Fitting a nanobody to a HEAT repeat protein

How do you get a protein to settle on a patch that is part grease and part charge? That is the problem posed by our target, a HEAT repeat domain-containing protein from Bacteroidales, or possibly one domain of it. The site is largely helical, with leucines lying among acidic, basic and other polar residues. A binder has to cover the nonpolar surface without stripping water from polar groups that it cannot pair. Nothing you will see comes from an experiment: the structures and the outcomes are all computed.

Here is the target: MIHQLNHRLSQSDIHELCALTQGGRNNSLKEKLYQLTLDDDRRVAVNALWTFTHFATADNEWLYAKHDQLIDRCLKEEDATKLRLMLNLLLRQPYTEEDIRTDFIDYCLMRLTDPKSPCAVRAQCIKLAYEQMKYWPELLNELRQTLEMISCEPLSPGLRSAWRQVMKKV

And here is the starting nanobody: EVQLVESGGGLVQPGGSLRLSCAASGGTISGSLVGWFRQAPGKEREFVAAIFVSDSSIAYADSVKGRFTISADNSKNTAYLQMNSLKPEDTAVYYCAKFDFRGTFDWGQGTLVTVSS

This is the structural model for those sequences.
């Protein structure tokens, strides 16, 4: 089926799409692209999110204004691919002491300890929990204990890598 | 099968104007992101301008902003790049590209623009 053959963007395609949507200093295309991440057509939403995950650092700063909105979306998102892509966007955000979201911390702790969650999502949640909790030693202590609880699992390579990286810091 | 055919390139003196066209066939530009790239000899291809045809959201590269205007005409299934105040550094092969967020990316074969005294 032709539409199924066209579902996947190549890395070359995504690079060119990033060039088109990053544009110059005019951000009207970035706002349009963000609205497409909310599109009812799953393919449109996924491709728009995937495009944002490839933005250069300078252009990615535009998304910092969407920080809380992206968190709110993650808390409600049922599509595994959209969730993974939005968590990637959140990993590219700065985190200050004032950015703490206790609802998002609870979410990340729930997902990282749930063996039924996709391994990529669990790995992202380990990293994001750290980013949320890193300014409070008592929270870091809780994160370390939570990570110790999953240490006996046969962790996938990506999940194990995230686990090791964060354990060095807690 | 979507085909994009660029036209309107040519030789022009500095300060002159050209209008490039990108005519689509085998599919519609409606609902698409349409853009122009250019590649000068020995250089990397670079972004010039883009338009979401459905709502006319537009972006330009800083180097062309204020001199170039992108537009689209759905009834002719054609996108345009009006290039004013042309400079020698605008010399390049100009490529049209069309992206449907369902996952298809289409390119034209390019049209040469030469800005020379």
């Amino acid at each position: 089926m032709i539409h199924q053959l066209n579902h996947r963007l190549s890395q070359s395609d995504i690079h060119e799409l990033c060039a088109l949507t990053q544009g110059g200093r005019n951000n009207s295309l970035k706002e349009k692209l963000y609205q497409l991440t909310l599109d009812d057509d799953r393919r449109v939403a996924v491709n728009a999110l995937w495009t944002f995950t490839h933005f250069a650092t300078a252009d990615n700063e535009w998304l910092y204004a969407k920080h809380d909105q992206l968190i709110d979306r993650c808390l409600k998102e049922e599509d595994a691919t959209k969730l993974r892509l939005m968590l990637n966007l959140l990993l590219r955000q700065p985190y200050t002491e004032e950015d703490i979201r206790t609802d998002f911390i609870d979410y990340c702790l729930m997902r990282l300890t749930d063996p039924k969650s996709p391994c990529a999502v669990r790995a992202q949640c380990i990293k994001l929990a750290y980013e949320q909790m890193k300014y409070w030693p008592e929270l870091l202590n809780e994160l370390r204990q939570t990570l110790e609880m999953i240490s006996c699992e046969p962790l996938s390579p990506g999940l194990r890598s995230a686990w090791r990286q964060v354990m060095k810091k807690v | 099968e979507v085909q994009l055919v660029e036209s309107g390139g040519g030789l022009v003196q500095p300060g002159g104007s050209l209008r490039l066209s990108c005519a689509a066939s085998g599919g519609t530009i409606s609902g698409s992101l349409v853009g122009w790239f250019r590649q000068a000899p020995g250089k990397e291809r670079e972004f010039v301008a883009a338009i979401f045809v459905s709502d006319s959201s537009i972006a330009y590269a800083d180097s062309v902003k204020g001199r170039f205007t992108i537009s689209a005409d759905n009834s002719k299934n054609t996108a345009y790049l009006q290039m004013n105040s042309l400079k020698p550094e605008d010399t390049a092969v100009y490529y049209c590209a069309k992206f449907d967020f369902r996952g298809t990316f289409d390119w034209g074969q390019g049209t040469l623009v030469t800005v020379s005294s």

Residues are numbered sequentially along each chain, without an antibody numbering scheme. In the starting model, the binder's CDR3 lies against target L9, L17 and the stretch from R43 to A48, while its CDR2 faces target S28, L29, K32 and L36. Binder framework residues F37, F47 and W107 cover the region from target E16 to G23. A script chooses the edits, all of them in the binder, and each mutant is compared with the baseline, the best design up to that point.

1. We begin with F52E, in CDR2, and the modelled interface deteriorates sharply. The phenylalanine rests against target L29, K32 and L36. You might hope for a glutamate to pair with that lysine, but the mutant cannot be placed on the target with confidence. A likely reason is that we have exchanged a ring suited to leucines for a charge that is costly to bury.

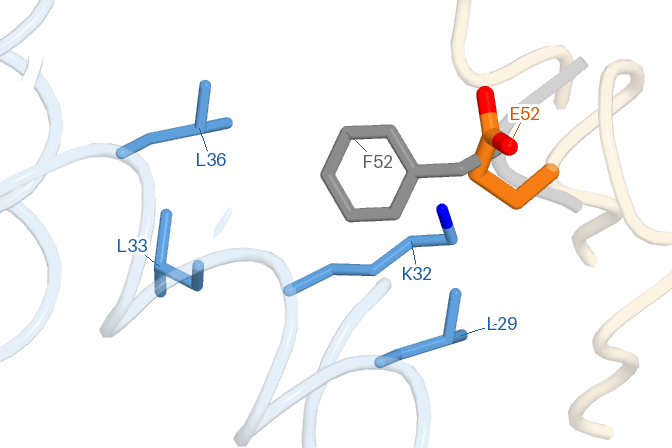
The binder edit F52E beside target L29, K32, L33 and L36, with the old side chain gray, the new one orange and target residues blue. These views use one predicted model apiece and draw its polar contacts as dashes; the description keeps to bonds found in a majority of the models.

2. A50L, also in CDR2, is predicted to be very harmful. The small alanine touches target L20, and with leucine in its place no reliable binding arrangement emerges. Leucine against leucine is good chemistry in principle, so I suspect that there is simply too little room.

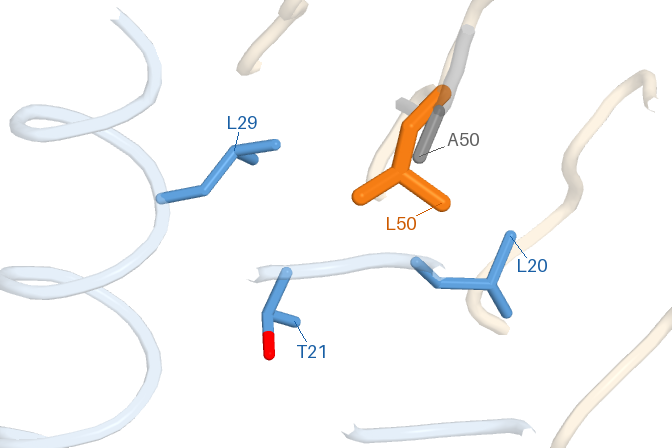
The A50L edit with target L20, T21 and L29.

3. With S54R, in the same loop, the modelled interface deteriorates, though less severely. The serine only grazes target K32, and the arginine finds no consistent partner. Placing a positive charge near a lysine may be the trouble, although the contacts do not establish that.

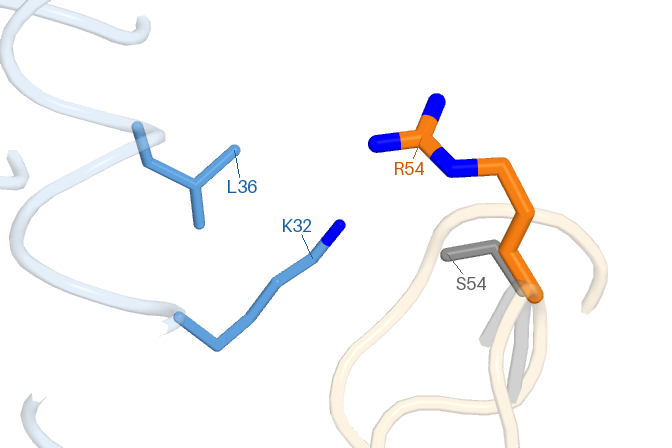
The S54R edit with target K32 and L36.

4. Now take F99V, in CDR3: the modelled interface improves greatly. The phenylalanine contacts target L9 and L17, whereas the valine in this model keeps only L17. Over in CDR2, binder S54 gains a hydrogen bond to target K32. Why should a smaller residue do better? Perhaps the ring crowds this spot, and a compact hydrocarbon lets the binder sit more comfortably while still covering leucine. F99V enters the baseline.

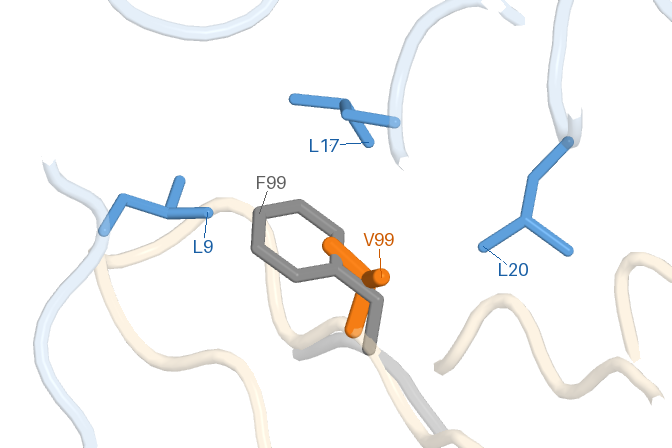
The F99V edit with target L9, L17 and L20.

5. S57T, back in CDR2, is predicted to be helpful. The serine in the baseline touches target S28, while threonine, which keeps the hydroxyl and adds a methyl group, reaches L29 as well. The neighbours adjust. Binder D55 forms a salt bridge with target K32 and binder A59 meets target N26, while binder F52 leaves target L29 and the hydrogen bond from binder S54 disappears. The gain may come from the extra nonpolar contact, the rearrangement, or both. We carry S57T forward alongside F99V.

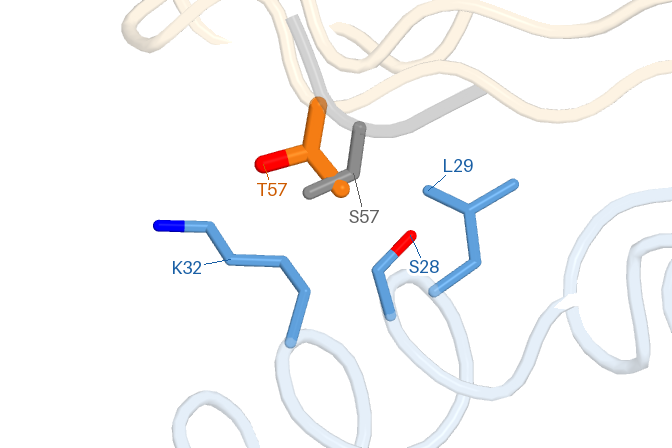
The S57T edit with target S28, L29 and K32.

6. For G103L, in CDR3, the predicted harm is large. The glycine skims target H7, R8, L9 and N47, which might suggest a space waiting to be filled. Yet the leucine mutant has no dependable position on the target. Either the gap is too narrow, or the loop needs a backbone shape that glycine adopts more easily than other residues.

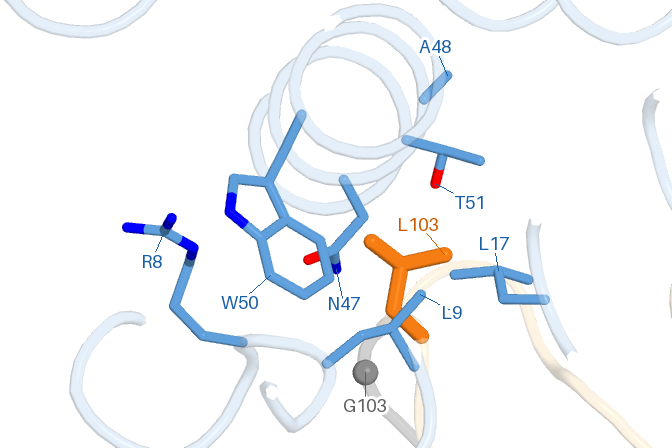
The G103L mutant laid onto the earlier design's pose, with target R8, L9, L17, N47, A48, W50 and T51.

7. The modelled interface deteriorates badly with V99N, in CDR3. In the current baseline the valine touches both target L9 and L17, and asparagine retains only L17. There are gains elsewhere: binder A50 meets target L20, and binder R102 contacts target V44 and forms a salt bridge with D41. These do not rescue the mutant. Presumably the amide is poorly accommodated among leucine side chains, which offer it no hydrogen bonds.

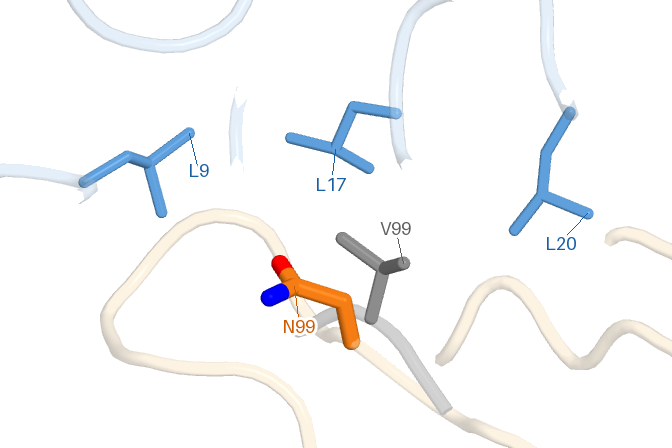
The V99N edit with target L9, L17 and L20.

8. D55N, in CDR2, is predicted to be harmful. The aspartate makes a salt bridge with target K32, and asparagine has nearly the same shape without the charge. The binder now adopts a different pose, in which N55 merely brushes target P154. That suggests the charge pair helps to set the binder's position, although so broad a change is hard to pin on a single contact.

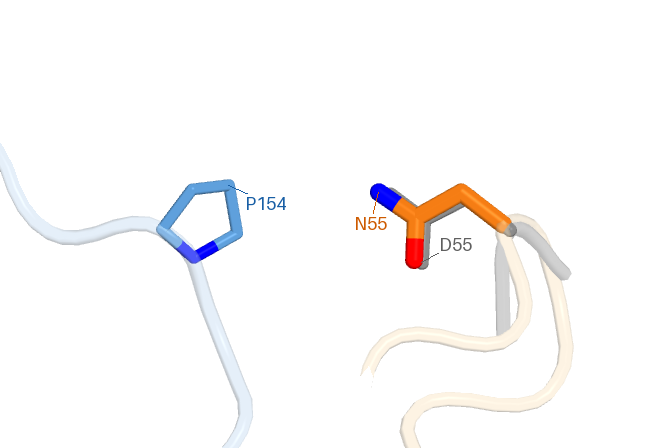
The D55N edit near target P154, with the old binder laid onto the new pose.

9. F101L, in CDR3, brings a steep deterioration of the modelled interface. The phenylalanine sits among target L9, L17, L33, L36, V44, N47 and A48, and its backbone makes a hydrogen bond to N47. Leucine preserves that bond, but otherwise reaches only L36 and V44. A salt bridge between binder D62 and target R25, present in the baseline, is lost too. Leucine is nonpolar enough, but it seems too small to fill this pocket.

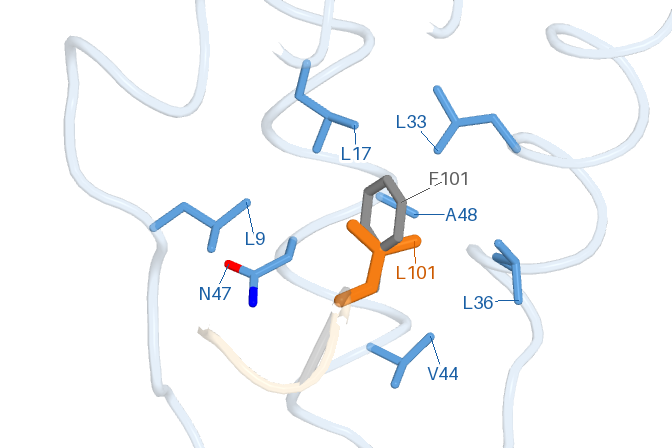
The F101L edit with target L9, L17, L33, L36, V44, N47 and A48.

10. We return to CDR2 for F52D, which is predicted to be highly harmful. The phenylalanine now lies against target K32 and L36. Aspartate does form a salt bridge with K32, but it gives up L36. Binder T57, A59 and D62 also lose their respective contacts with target S28, L29 and R25, though binder R102 picks up target V44. Taken with F52E, this suggests that nonpolar coverage matters more here than another acid for the lysine.

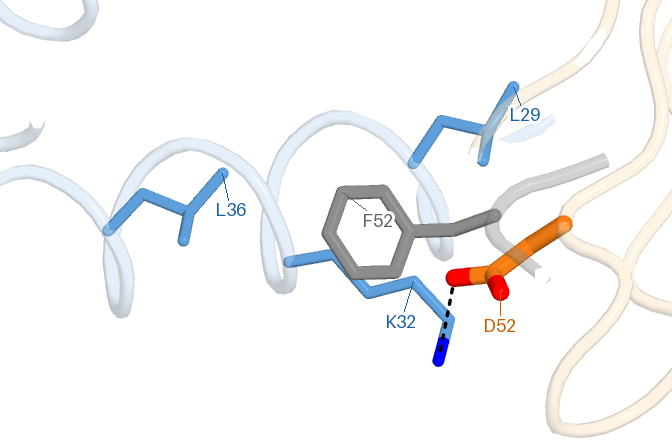
The F52D edit with target L29, K32 and L36.

11. When we make F101W, in CDR3, the modelled interface deteriorates by a wide margin. Tryptophan keeps all the phenylalanine's partners, including the backbone hydrogen bond to target N47, and adds target T21. Binder T57 also gains contact with target K32. So the contacts do not explain this result. The larger ring may strain the fit, which, together with F101L, would point to a pocket with a narrow size preference.

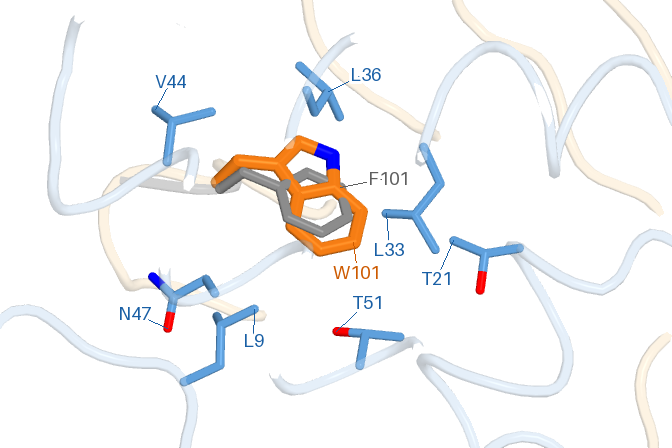
The F101W edit with target L9, T21, L33, L36, V44, N47 and T51.

12. V99T, in the same loop, is predicted to do serious harm. Threonine is almost the shape of valine, with a hydroxyl replacing one methyl group. Where valine contacts target L9 and L17, threonine hardly reaches L9, and nearby binder F101 no longer nestles against target N47 and A48. Binder R102 gains target D41 and V44, as it does with V99N, again without saving the mutant. Across the residues tried here, the preference appears to be for something both compact and nonpolar.

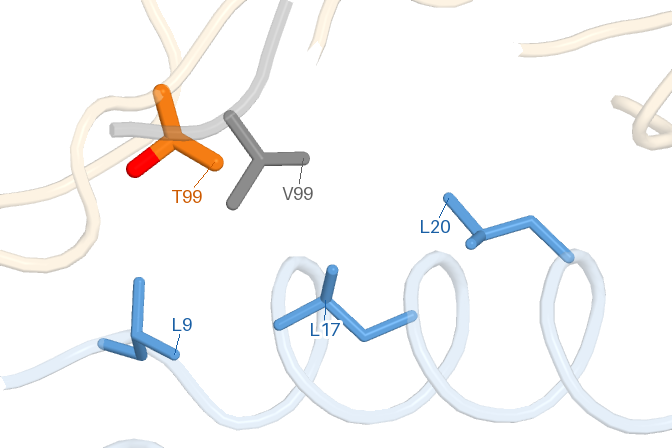
The V99T edit with target L9, L17 and L20.

13. Under A59L, in CDR2, the modelled interface deteriorates drastically. The alanine fits against target G23, N26 and L29, where a loop runs into a helix. With leucine, the prediction fails to settle on a trustworthy complex. As with A50L, the simplest reading is that the surfaces approach too closely for a longer side chain.

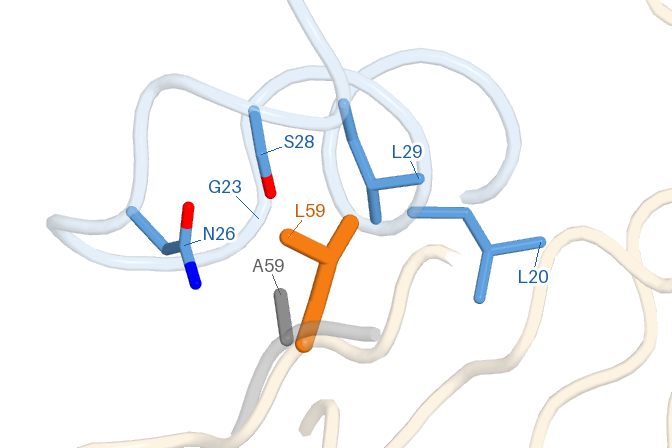
The A59L mutant laid onto the earlier design's pose, with target L20, G23, N26, S28 and L29.

14. G35M, in CDR1, is predicted to be strongly harmful. The glycine makes only glancing contact with target L20, whereas methionine lies against both L17 and L20, and binder F52 regains target L29. But binder F37 loses target L20, and binder F47 and A59 both lose target G23. The methionine may act as a wedge, making contacts of its own while lifting its neighbours off the surface.

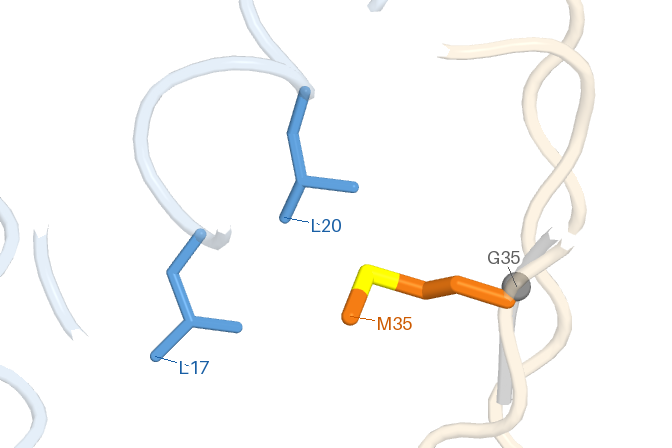
The G35M edit with target L17 and L20.

15. The edit F105Y, in CDR3, makes the modelled interface deteriorate severely. The phenylalanine lies along a target helix, touching D13, E16, L17 and L20. Tyrosine adds just a hydroxyl, yet the model can no longer dock the binder convincingly. That hydroxyl may be crowded or buried without a partner, but we have no reliable structure to tell us which.

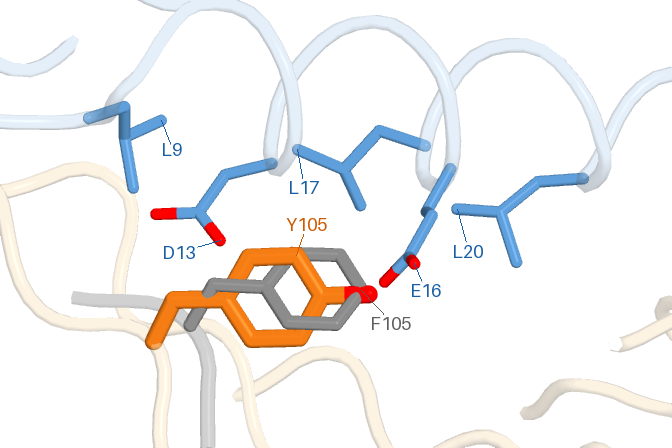
The F105Y edit with target L9, D13, E16, L17 and L20.

16. R102G, also in CDR3, is predicted to be harmful, though not drastically. The arginine rests against target R43, bringing like charges close together. Glycine removes that repulsion and makes a backbone hydrogen bond to R43, but it gives up the side-chain contact. That contact may be worth more than the repulsion costs, or glycine may leave the loop too flexible.

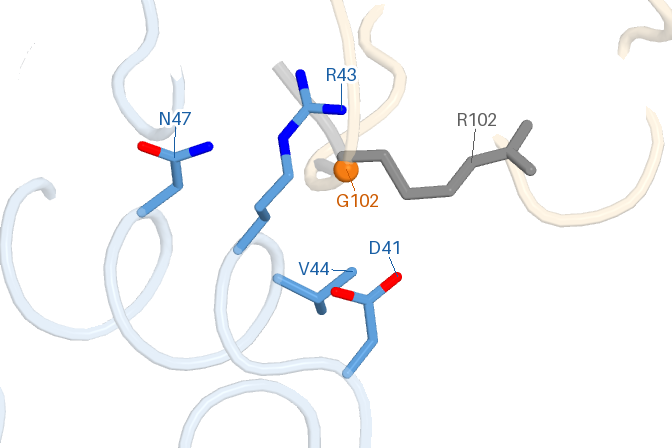
The R102G edit with target D41, R43, V44 and N47.

The best design overall is the S57T/F99V mutant. Its interface is predicted with confidence and is a large improvement on the starting model.

Here is its sequence: EVQLVESGGGLVQPGGSLRLSCAASGGTISGSLVGWFRQAPGKEREFVAAIFVSDSTIAYADSVKGRFTISADNSKNTAYLQMNSLKPEDTAVYYCAKVDFRGTFDWGQGTLVTVSS

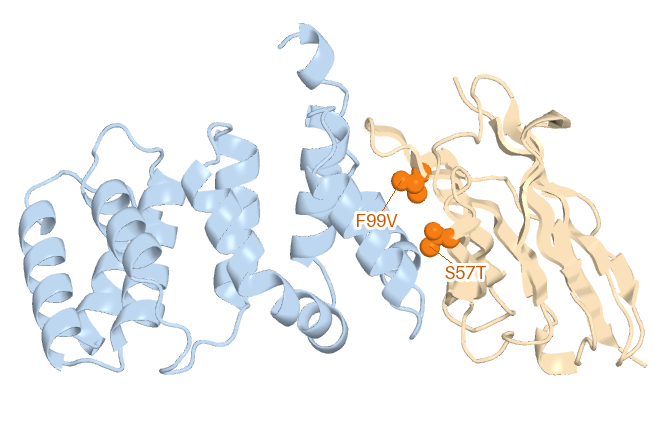
The whole final complex, with the target pale blue, the binder pale orange and the side chains that differ from the start shown as orange spheres.

So what does this target want from a binder? The predictions favor nonpolar side chains of well-matched size over its leucines. In the binder's CDR3, that means F101 in the pocket bounded by target L9, L17, L33, L36, V44, N47 and A48, with F105 along the helix from target D13 to L20. Position 99 does best with a compact valine against target L9 and L17. In CDR2, the models favor F52 against target K32 and L36, a threonine at 57 reaching target S28 and L29, and a negative charge at 55 to pair with target K32.

The binder's framework supports this arrangement, though no mutant tests it. Its F37 and F47 cover target A19 and L20, its W107 donates a hydrogen bond to target D13, and its R45 and D62 form salt bridges with target E16 and R25, respectively.

The predictions also favor leaving binder G35, A50, A59 and G103 small, and keeping arginine rather than glycine at 102. They argue against acids at 52, arginine at 54, polar groups at 99, tyrosine at 105, and either leucine or tryptophan at 101. In these models, an added contact or salt bridge is worth little if it disturbs the close fit over the target's nonpolar surface.